Our target is a YqcC-like domain-containing protein from Kangiellaceae.

Here is its sequence: MSSIDWLTKYIEIFDRIEEHMLELELWSESHPGHHKLQSSMPFCVDTLQLEEWLQFVFLPKMREYVEEERLPPGPAQITPIAEETYKDQPELKSLIELLRKFDEISHLSHLH

And here is the starting nanobody: EVQLVESGGGLVQAGGSLRLSCVASGITLSNNLMAWYRQPPGNERDWVATIVGSLTTYADSVKGRFTVSRDNAKNTLYLQMNSLEPEDTATYYCWDFLSNIWGQGTLVTVSS

Structure prediction before any mutation:
Amino acid sequence: MSSIDWLTKYIEIFDRIEEHMLELELWSESHPGHHKLQSSMPFCVDTLQLEEWLQFVFLPKMREYVEEERLPPGPAQITPIAEETYKDQPELKSLIELLRKFDEISHLSHLH
Amino acid sequence: EVQLVESGGGLVQAGGSLRLSCVASGITLSNNLMAWYRQPPGNERDWVATIVGSLTTYADSVKGRFTVSRDNAKNTLYLQMNSLEPEDTATYYCWDFLSNIWGQGTLVTVSS
């Protein structure tokens, strides 16, 4: 599979993740604060929620790779964190499944 | 220039403990997705643990025995390994997802 084919798969999954986060009301209208993204504090006082990380760190950086026609780094393993974080929220299973598809794409694109 | 340097590996008897360190330079570790992987002799690199912000997840084979943590003030990622088994013998690597930088690894040998 060519690099263009992988980039297309990545673009599609990033769009689906954003769309689902909007539908699930996980997409914030406000920024969590610059210091939370670049924290120097001890790890227990200095957290992003997973949905904040997805919105403000993951998706922007992943889209930057694709815009530069570069494959995102991998192999990624985001699904276990999503499953643990959202284990008691069955409405979020569709988002977990999208992150599983991202992990699958990440692993397959890095086999070669 | 970005570097990740692992240390703390060595020879330990089964049932023992080790703490691995991964010191980053040229990049700030706070709130990034960081992971530990391991490569057993003659095998592929396997995922061990992931941290993003304060959230952590583990491979089933190490759950309850390994703990990943991050000290943002020291720009260091840790892996505390307890109740070590011979099957944990591997070269352990830290990895930064967004920059796709790997360390050179630190060897852990667990004798029976």

Every structure and outcome we discuss is a prediction, with no experiment behind it.

## Round 1: L55R

We begin with L55R in the nanobody's CDR2, numbering each chain sequentially. The leucine rests against target L50 and I81. This substitution is predicted to diminish binding sharply, so we keep the starting design. Arginine retains both neighbours and adds target Q49, so the cost may lie in bringing a charge onto a hydrophobic patch.

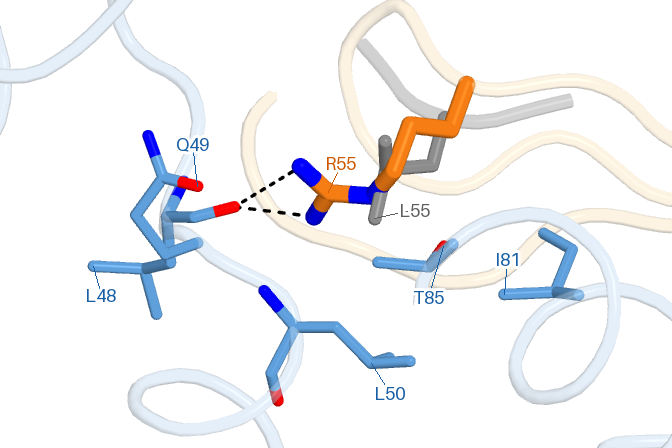
L55R, with the old side chain in gray, the new one in orange, and target residues including Q49, L50 and I81 in blue. Each close-up shows one of several predicted models, with close polar atoms joined by dashes; the text counts only contacts that most of the models share.

## Round 2: T57L+N100P

Binder T57, in CDR2, touches target P80 and I81, while N100, in CDR3, touches target P73. With T57L+N100P, the modelled interface deteriorates badly. Both new residues keep those partners, but binder Y37 loses its hydrogen bond to the target's P75 backbone, and binder W95 leaves target G74. Proline may distort CDR3, although we cannot separate its effect from the leucine's.

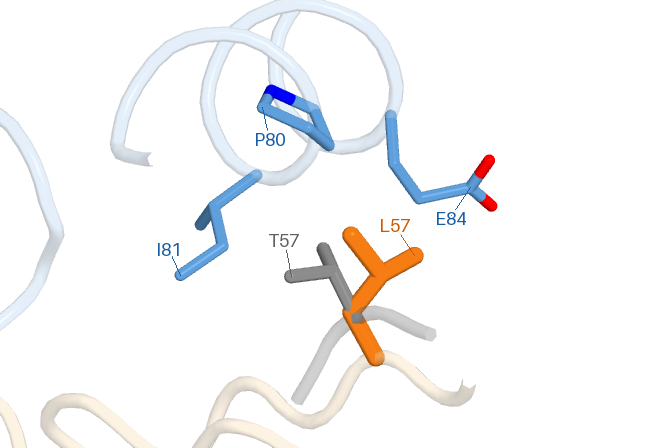
T57L beside target P80, I81 and E84.

## Round 3: T50H+T57M

Now take T50H+T57M, which replaces two CDR2 threonines. Both contact target I81, and T57 also meets target P80. The pair heavily underperforms in silico. No reliable bound arrangement emerges, so we have no new contacts to read. Perhaps the larger side chains crowd this part of the target.

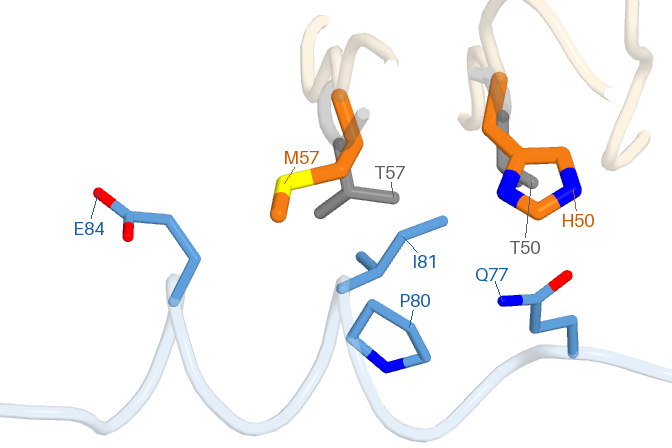
T50H+T57M near target Q77, P80 and I81.

## Round 4: I51T+L55R+T57V

I51T+L55R+T57V makes three substitutions in CDR2. I51 has no consistent partner on the target, L55 lies against target L50 and I81, and T57 against target P80 and I81. The modelled interface improves, and we carry all three forward as the best design so far.

R55 now contacts target I81 and T85, with a hydrogen bond to T85. Valine keeps threonine's partners, and T51 just grazes target I81. Since L55R alone is predicted to be harmful, its context evidently matters. Valine has threonine's branched shape without the hydroxyl, which may suit the nonpolar patch, but we cannot divide the credit.

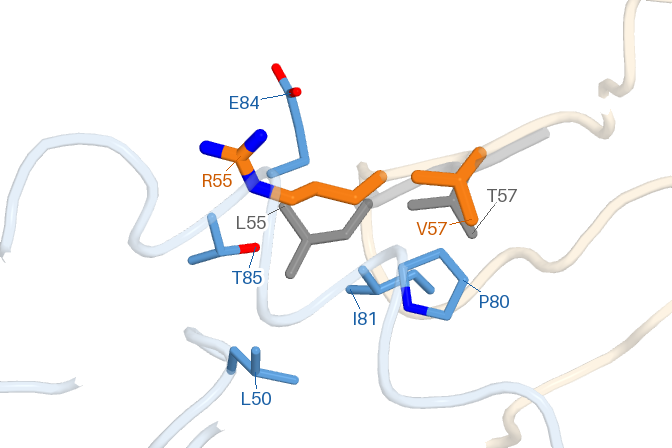
L55R+T57V with target L50, P80, I81 and T85.

## Round 5: R55W+F97Y+N100R

Consider R55W+F97Y+N100R. Binder R55 holds target I81 and T85, and N100 touches target P73. F97, in CDR3, sits in a hydrophobic pocket formed by target W53, F58, M62, P73, A76, I78 and F102. The combination is predicted to be very harmful, and the nanobody can no longer be placed with confidence. Burying a tyrosine hydroxyl could be costly, but any of the three might be responsible.

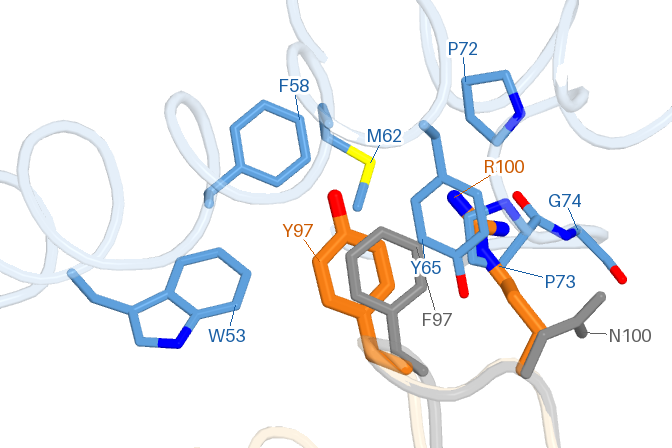
F97Y+N100R laid onto the earlier design's pose, near target W53, F58, M62 and P73.

## Round 6: N100I

N100I changes only the CDR3 asparagine that meets target P73. In silico, it underperforms the best design so far by a wide margin. Isoleucine keeps P73 and adds target Y65, and binder L98 gains target F58. However, binder F97 loses target P73, and binder L33 loses target I78. The branched hydrophobic residue may make its new contact by shifting the surrounding packing.

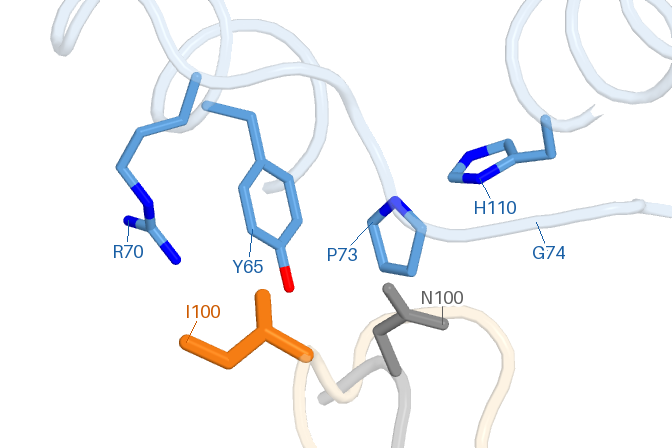
N100I among target Y65, P73 and G74.

## Round 7: R55S

What happens with R55S? The arginine lies along target I81 and hydrogen-bonds to target T85. Serine is predicted to diminish binding. It only brushes those residues, and in CDR3, W95 loses target A76 while F97 loses target I78. Serine can form hydrogen bonds too, but it is probably too short to span this gap.

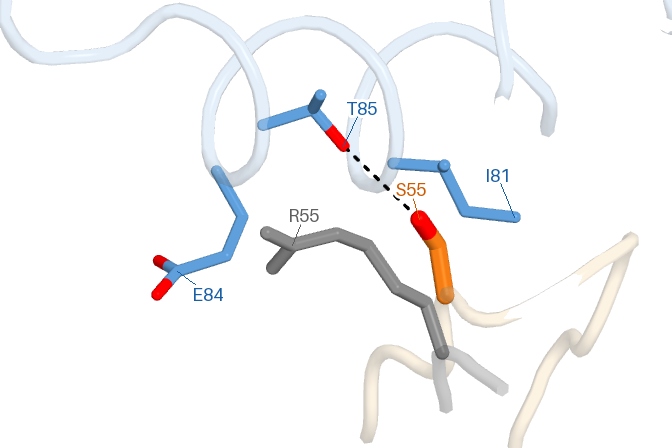
R55S facing target I81, E84 and T85.

## Round 8: T50I+W95E+N100D

Next comes T50I+W95E+N100D. Binder T50 touches target I81 and hydrogen-bonds to the target's Q77 backbone. W95, in CDR3, covers the target loop from P73 to A76, and N100 also meets P73. The modelled interface deteriorates severely.

I50 contacts target Q77, P80 and I81 without the hydrogen bond, D100 keeps target P73, and E95 finds no lasting partner. Binder Y37 loses its hydrogen bond, and binder L33 and F97 lose some packing. Trading a broad aromatic ring for a charge is a plausible cause, though it is not isolated here.

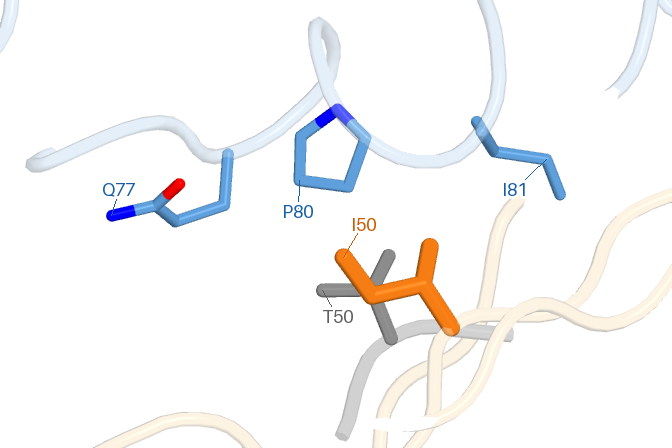
T50I next to target Q77, P80 and I81.

## Round 9: N100R

Here N100R appears on its own, replacing the asparagine against target P73. It is predicted to diminish binding greatly, and no dependable pose is found. A long, charged side chain may not fit beside the hydrophobic pocket. This substitution would be enough to account for round 5, so the separate effects of R55W and F97Y remain unknown.

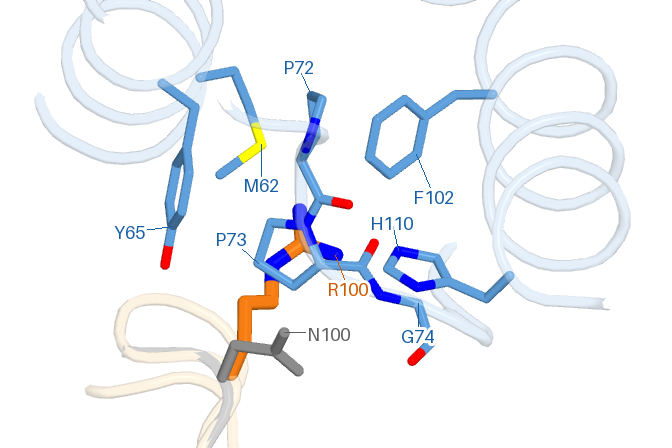
N100R laid onto the earlier design's pose, near target M62, Y65 and P73.

## Round 10: L33F

We move to CDR1 for L33F, where leucine contacts target W53 and I78. The substitution is predicted to be harmless but brings no clear gain, so leucine stays. Phenylalanine keeps both partners and adds target Q77. In the framework, Y37 gains packing against target P75, and N72 against target P42 and F43. Meanwhile binder F97 loses target W53 and I78, so gains and losses may cancel.

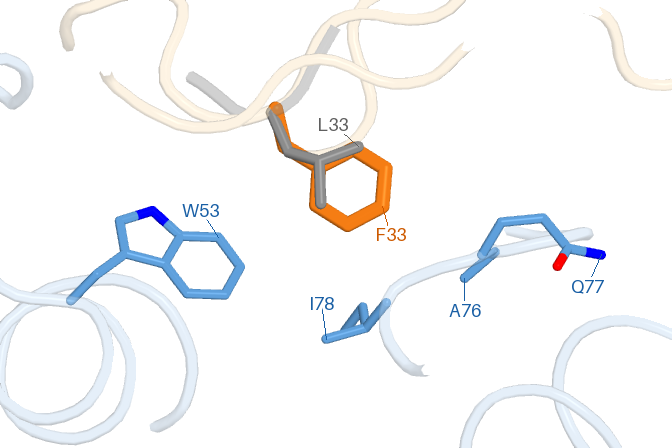
L33F with target W53, Q77 and I78.

## Round 11: V57L

V57L adds one carbon to the binder valine resting on target P80 and I81. The variant underperforms badly in silico, with no trustworthy placement on the target. Contacts cannot tell us why. Still, every design we have seen with leucine or methionine here fares poorly, which suggests room for only a compact side chain.

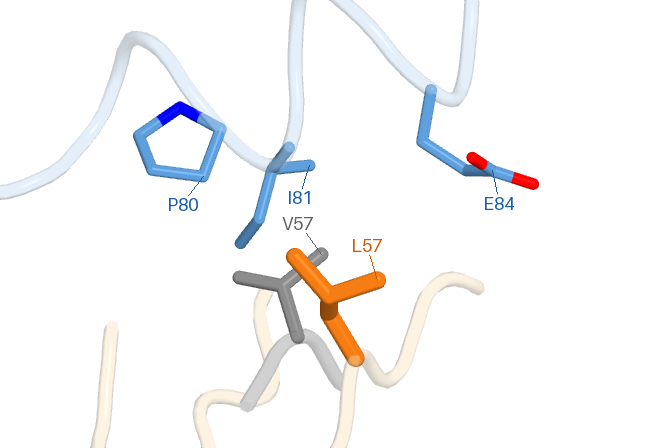
V57L near target P80, I81 and E84.

## Round 12: V57N

With V57N, the same valine on target P80 and I81 becomes a polar amide. The modelled interface deteriorates. Asparagine keeps both contacts, and binder T50 gains a hydrogen bond to the target's A76 backbone. But framework W47 loses target P80, and binder F97 loses target I78. An amide probably matches this nonpolar surface less well than valine does.

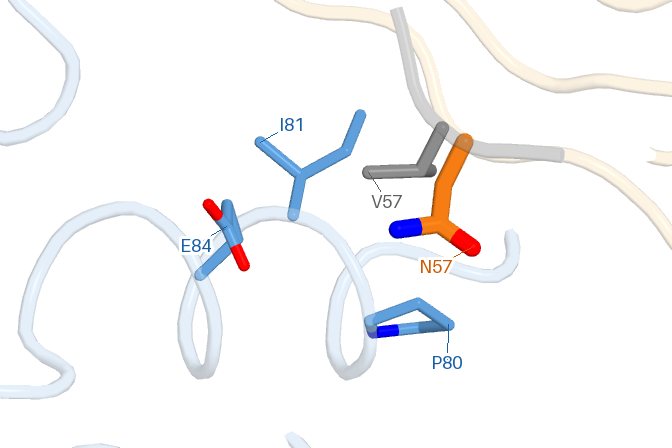
V57N alongside target P80, I81 and E84.

## Round 13: L33A+S54T+S99Y

L33A+S54T+S99Y alters all three CDRs. L33 sits against target W53 and I78, while S54 and S99 only skim target T47 and Y65, respectively. The modelled interface holds about level, and we carry none of these forward.

Alanine keeps target W53 but not I78, and the other two positions remain marginal. Binder F97 loses target W53 and I78, and binder L98 loses target V57. The contacts do not explain why these losses cost so little.

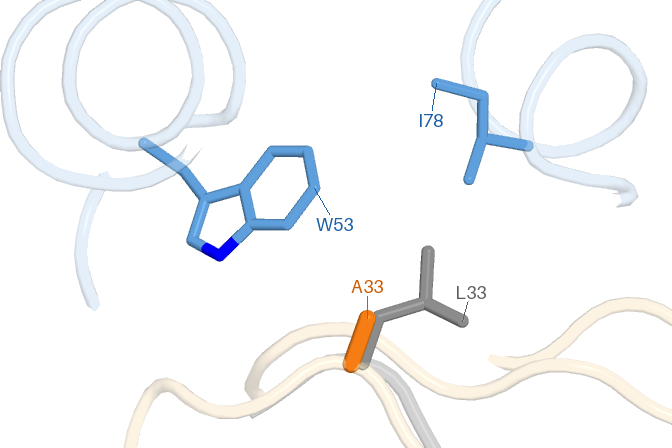
L33A opposite target W53 and I78.

## Round 14: N100F

N100F puts an aromatic ring where the binder's asparagine meets target P73. It is predicted to be strongly harmful. The ring touches target M62 as well as P73, and binder V57 gains target E84. Yet binder N31 loses its backbone hydrogen bond to target W53, L33 leaves target I78, and R55 leaves target I81. As with isoleucine, a local gain seems to unsettle the wider fit.

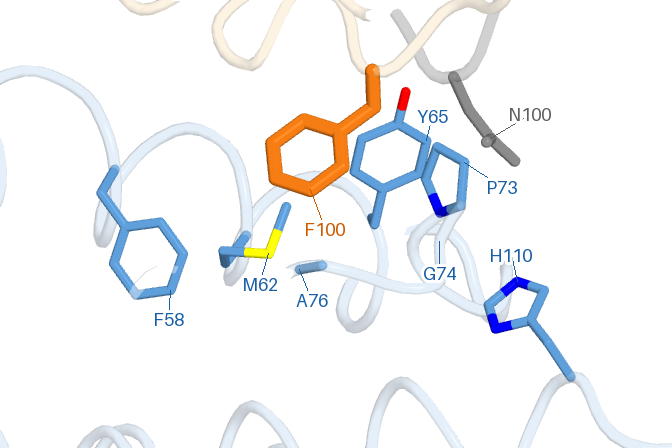
N100F among target F58, M62, Y65 and P73.

## Round 15: S30T+S54D

S30T+S54D takes us to the rim. S30, in CDR1, makes no regular target contact, and S54, in CDR2, grazes target T47. This pair outperforms in silico and becomes the best design so far.

T30 lightly touches target S39, D54 still only grazes T47, and binder Y37 gains packing against target P75. Such small changes hardly explain the result. The loops may be better positioned, but neither substitution can take the credit alone.

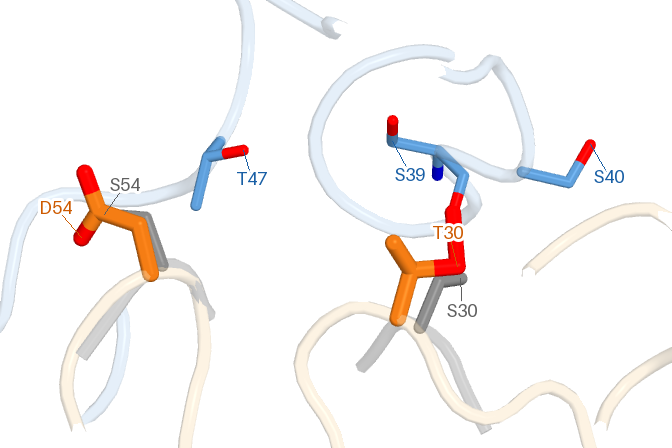
S30T+S54D near target S39, S40 and T47.

## Round 16: G53R

G53R gives a long side chain to a CDR2 glycine that scarcely reaches target T47. The modelled interface deteriorates markedly. Arginine contacts target L48 and Q49 and hydrogen-bonds to the L48 backbone, while binder N31 loses its own bond to that backbone. Binder R55 also loses target I81, and F97 loses target W53. The arginine may displace an existing partner, or the loop may need glycine's flexibility.

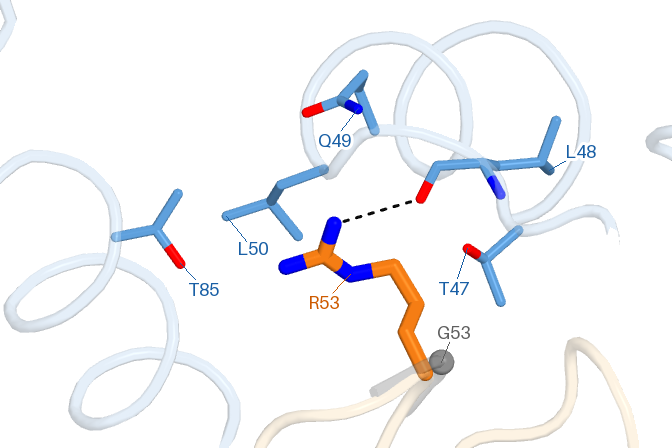
G53R beside target T47, L48 and Q49.

## Round 17: R55E

R55E reverses a charge in CDR2. In the best design so far, this arginine contacts target L50 and I81 and hydrogen-bonds to the target's L48 backbone. Glutamate is predicted to diminish binding steeply. Only the I81 contact survives. A likely reason is that glutamate is shorter and cannot donate that hydrogen bond, and nearby target E84 may also repel it.

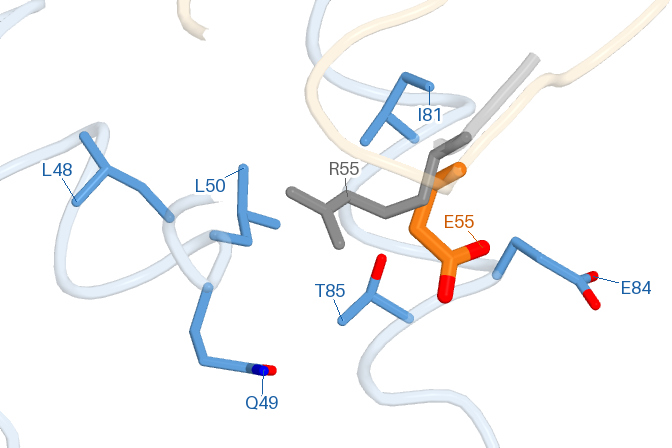
R55E with target L48, L50, I81 and E84.

## Round 18: V52L

V52L lengthens a CDR2 valine that touches target W53 and I81. It is predicted to boost binding, and we keep it. Leucine contacts W53 and no longer I81, so the contacts alone do not explain the gain. It may fit the tryptophan ring more snugly.

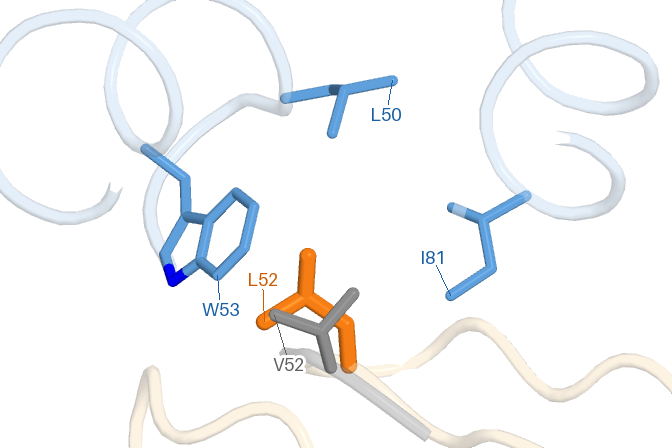
V52L near target L50, W53 and I81.

## What the predictions favor

The best design overall is S30T+I51T+V52L+S54D+L55R+T57V. It far outperforms the starting nanobody in silico, and its interface is predicted with confidence.

Its sequence is: EVQLVESGGGLVQAGGSLRLSCVASGITLTNNLMAWYRQPPGNERDWVATTLGDRTVYADSVKGRFTVSRDNAKNTLYLQMNSLEPEDTATYYCWDFLSNIWGQGTLVTVSS

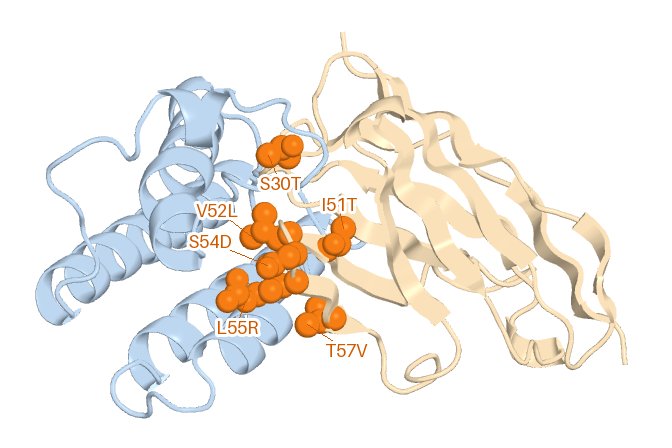
The whole final complex, with the target in pale blue, the binder in pale orange, and side chains that differ from the start as orange spheres.

So what does this target want? The predictions favor a hydrophobic centre, with binder F97 in the pocket around target W53, F58 and M62, W95 across the target's P73 to A76 loop, and L98 against target V57 and K61. Hydrogen bonds surround it: binder N31, Y37 and T50 reach the target's backbone, while the backbones of binder L98 and S99 engage target Y65. We infer these roles mainly from the structures, since none of these positions is changed alone.

In CDR2, the predictions favor leucine at 52, glycine at 53 and compact, nonpolar valine at 57. Arginine at 55, which ends up hydrogen-bonded to target T85, is favored in the company of T51 and V57 but not on its own. The binder's T30 and D54 are predicted to help as a pair, and position 33 appears tolerant of different nonpolar sizes.

The predictions argue against longer side chains or asparagine at binder position 57, serine or glutamate at 55, and arginine at 53. Most consistently, they favor leaving N100 alone, since every variant that replaces it underperforms heavily in silico. A new contact there tends to come at the expense of packing elsewhere, so judge each substitution by what happens across the whole interface.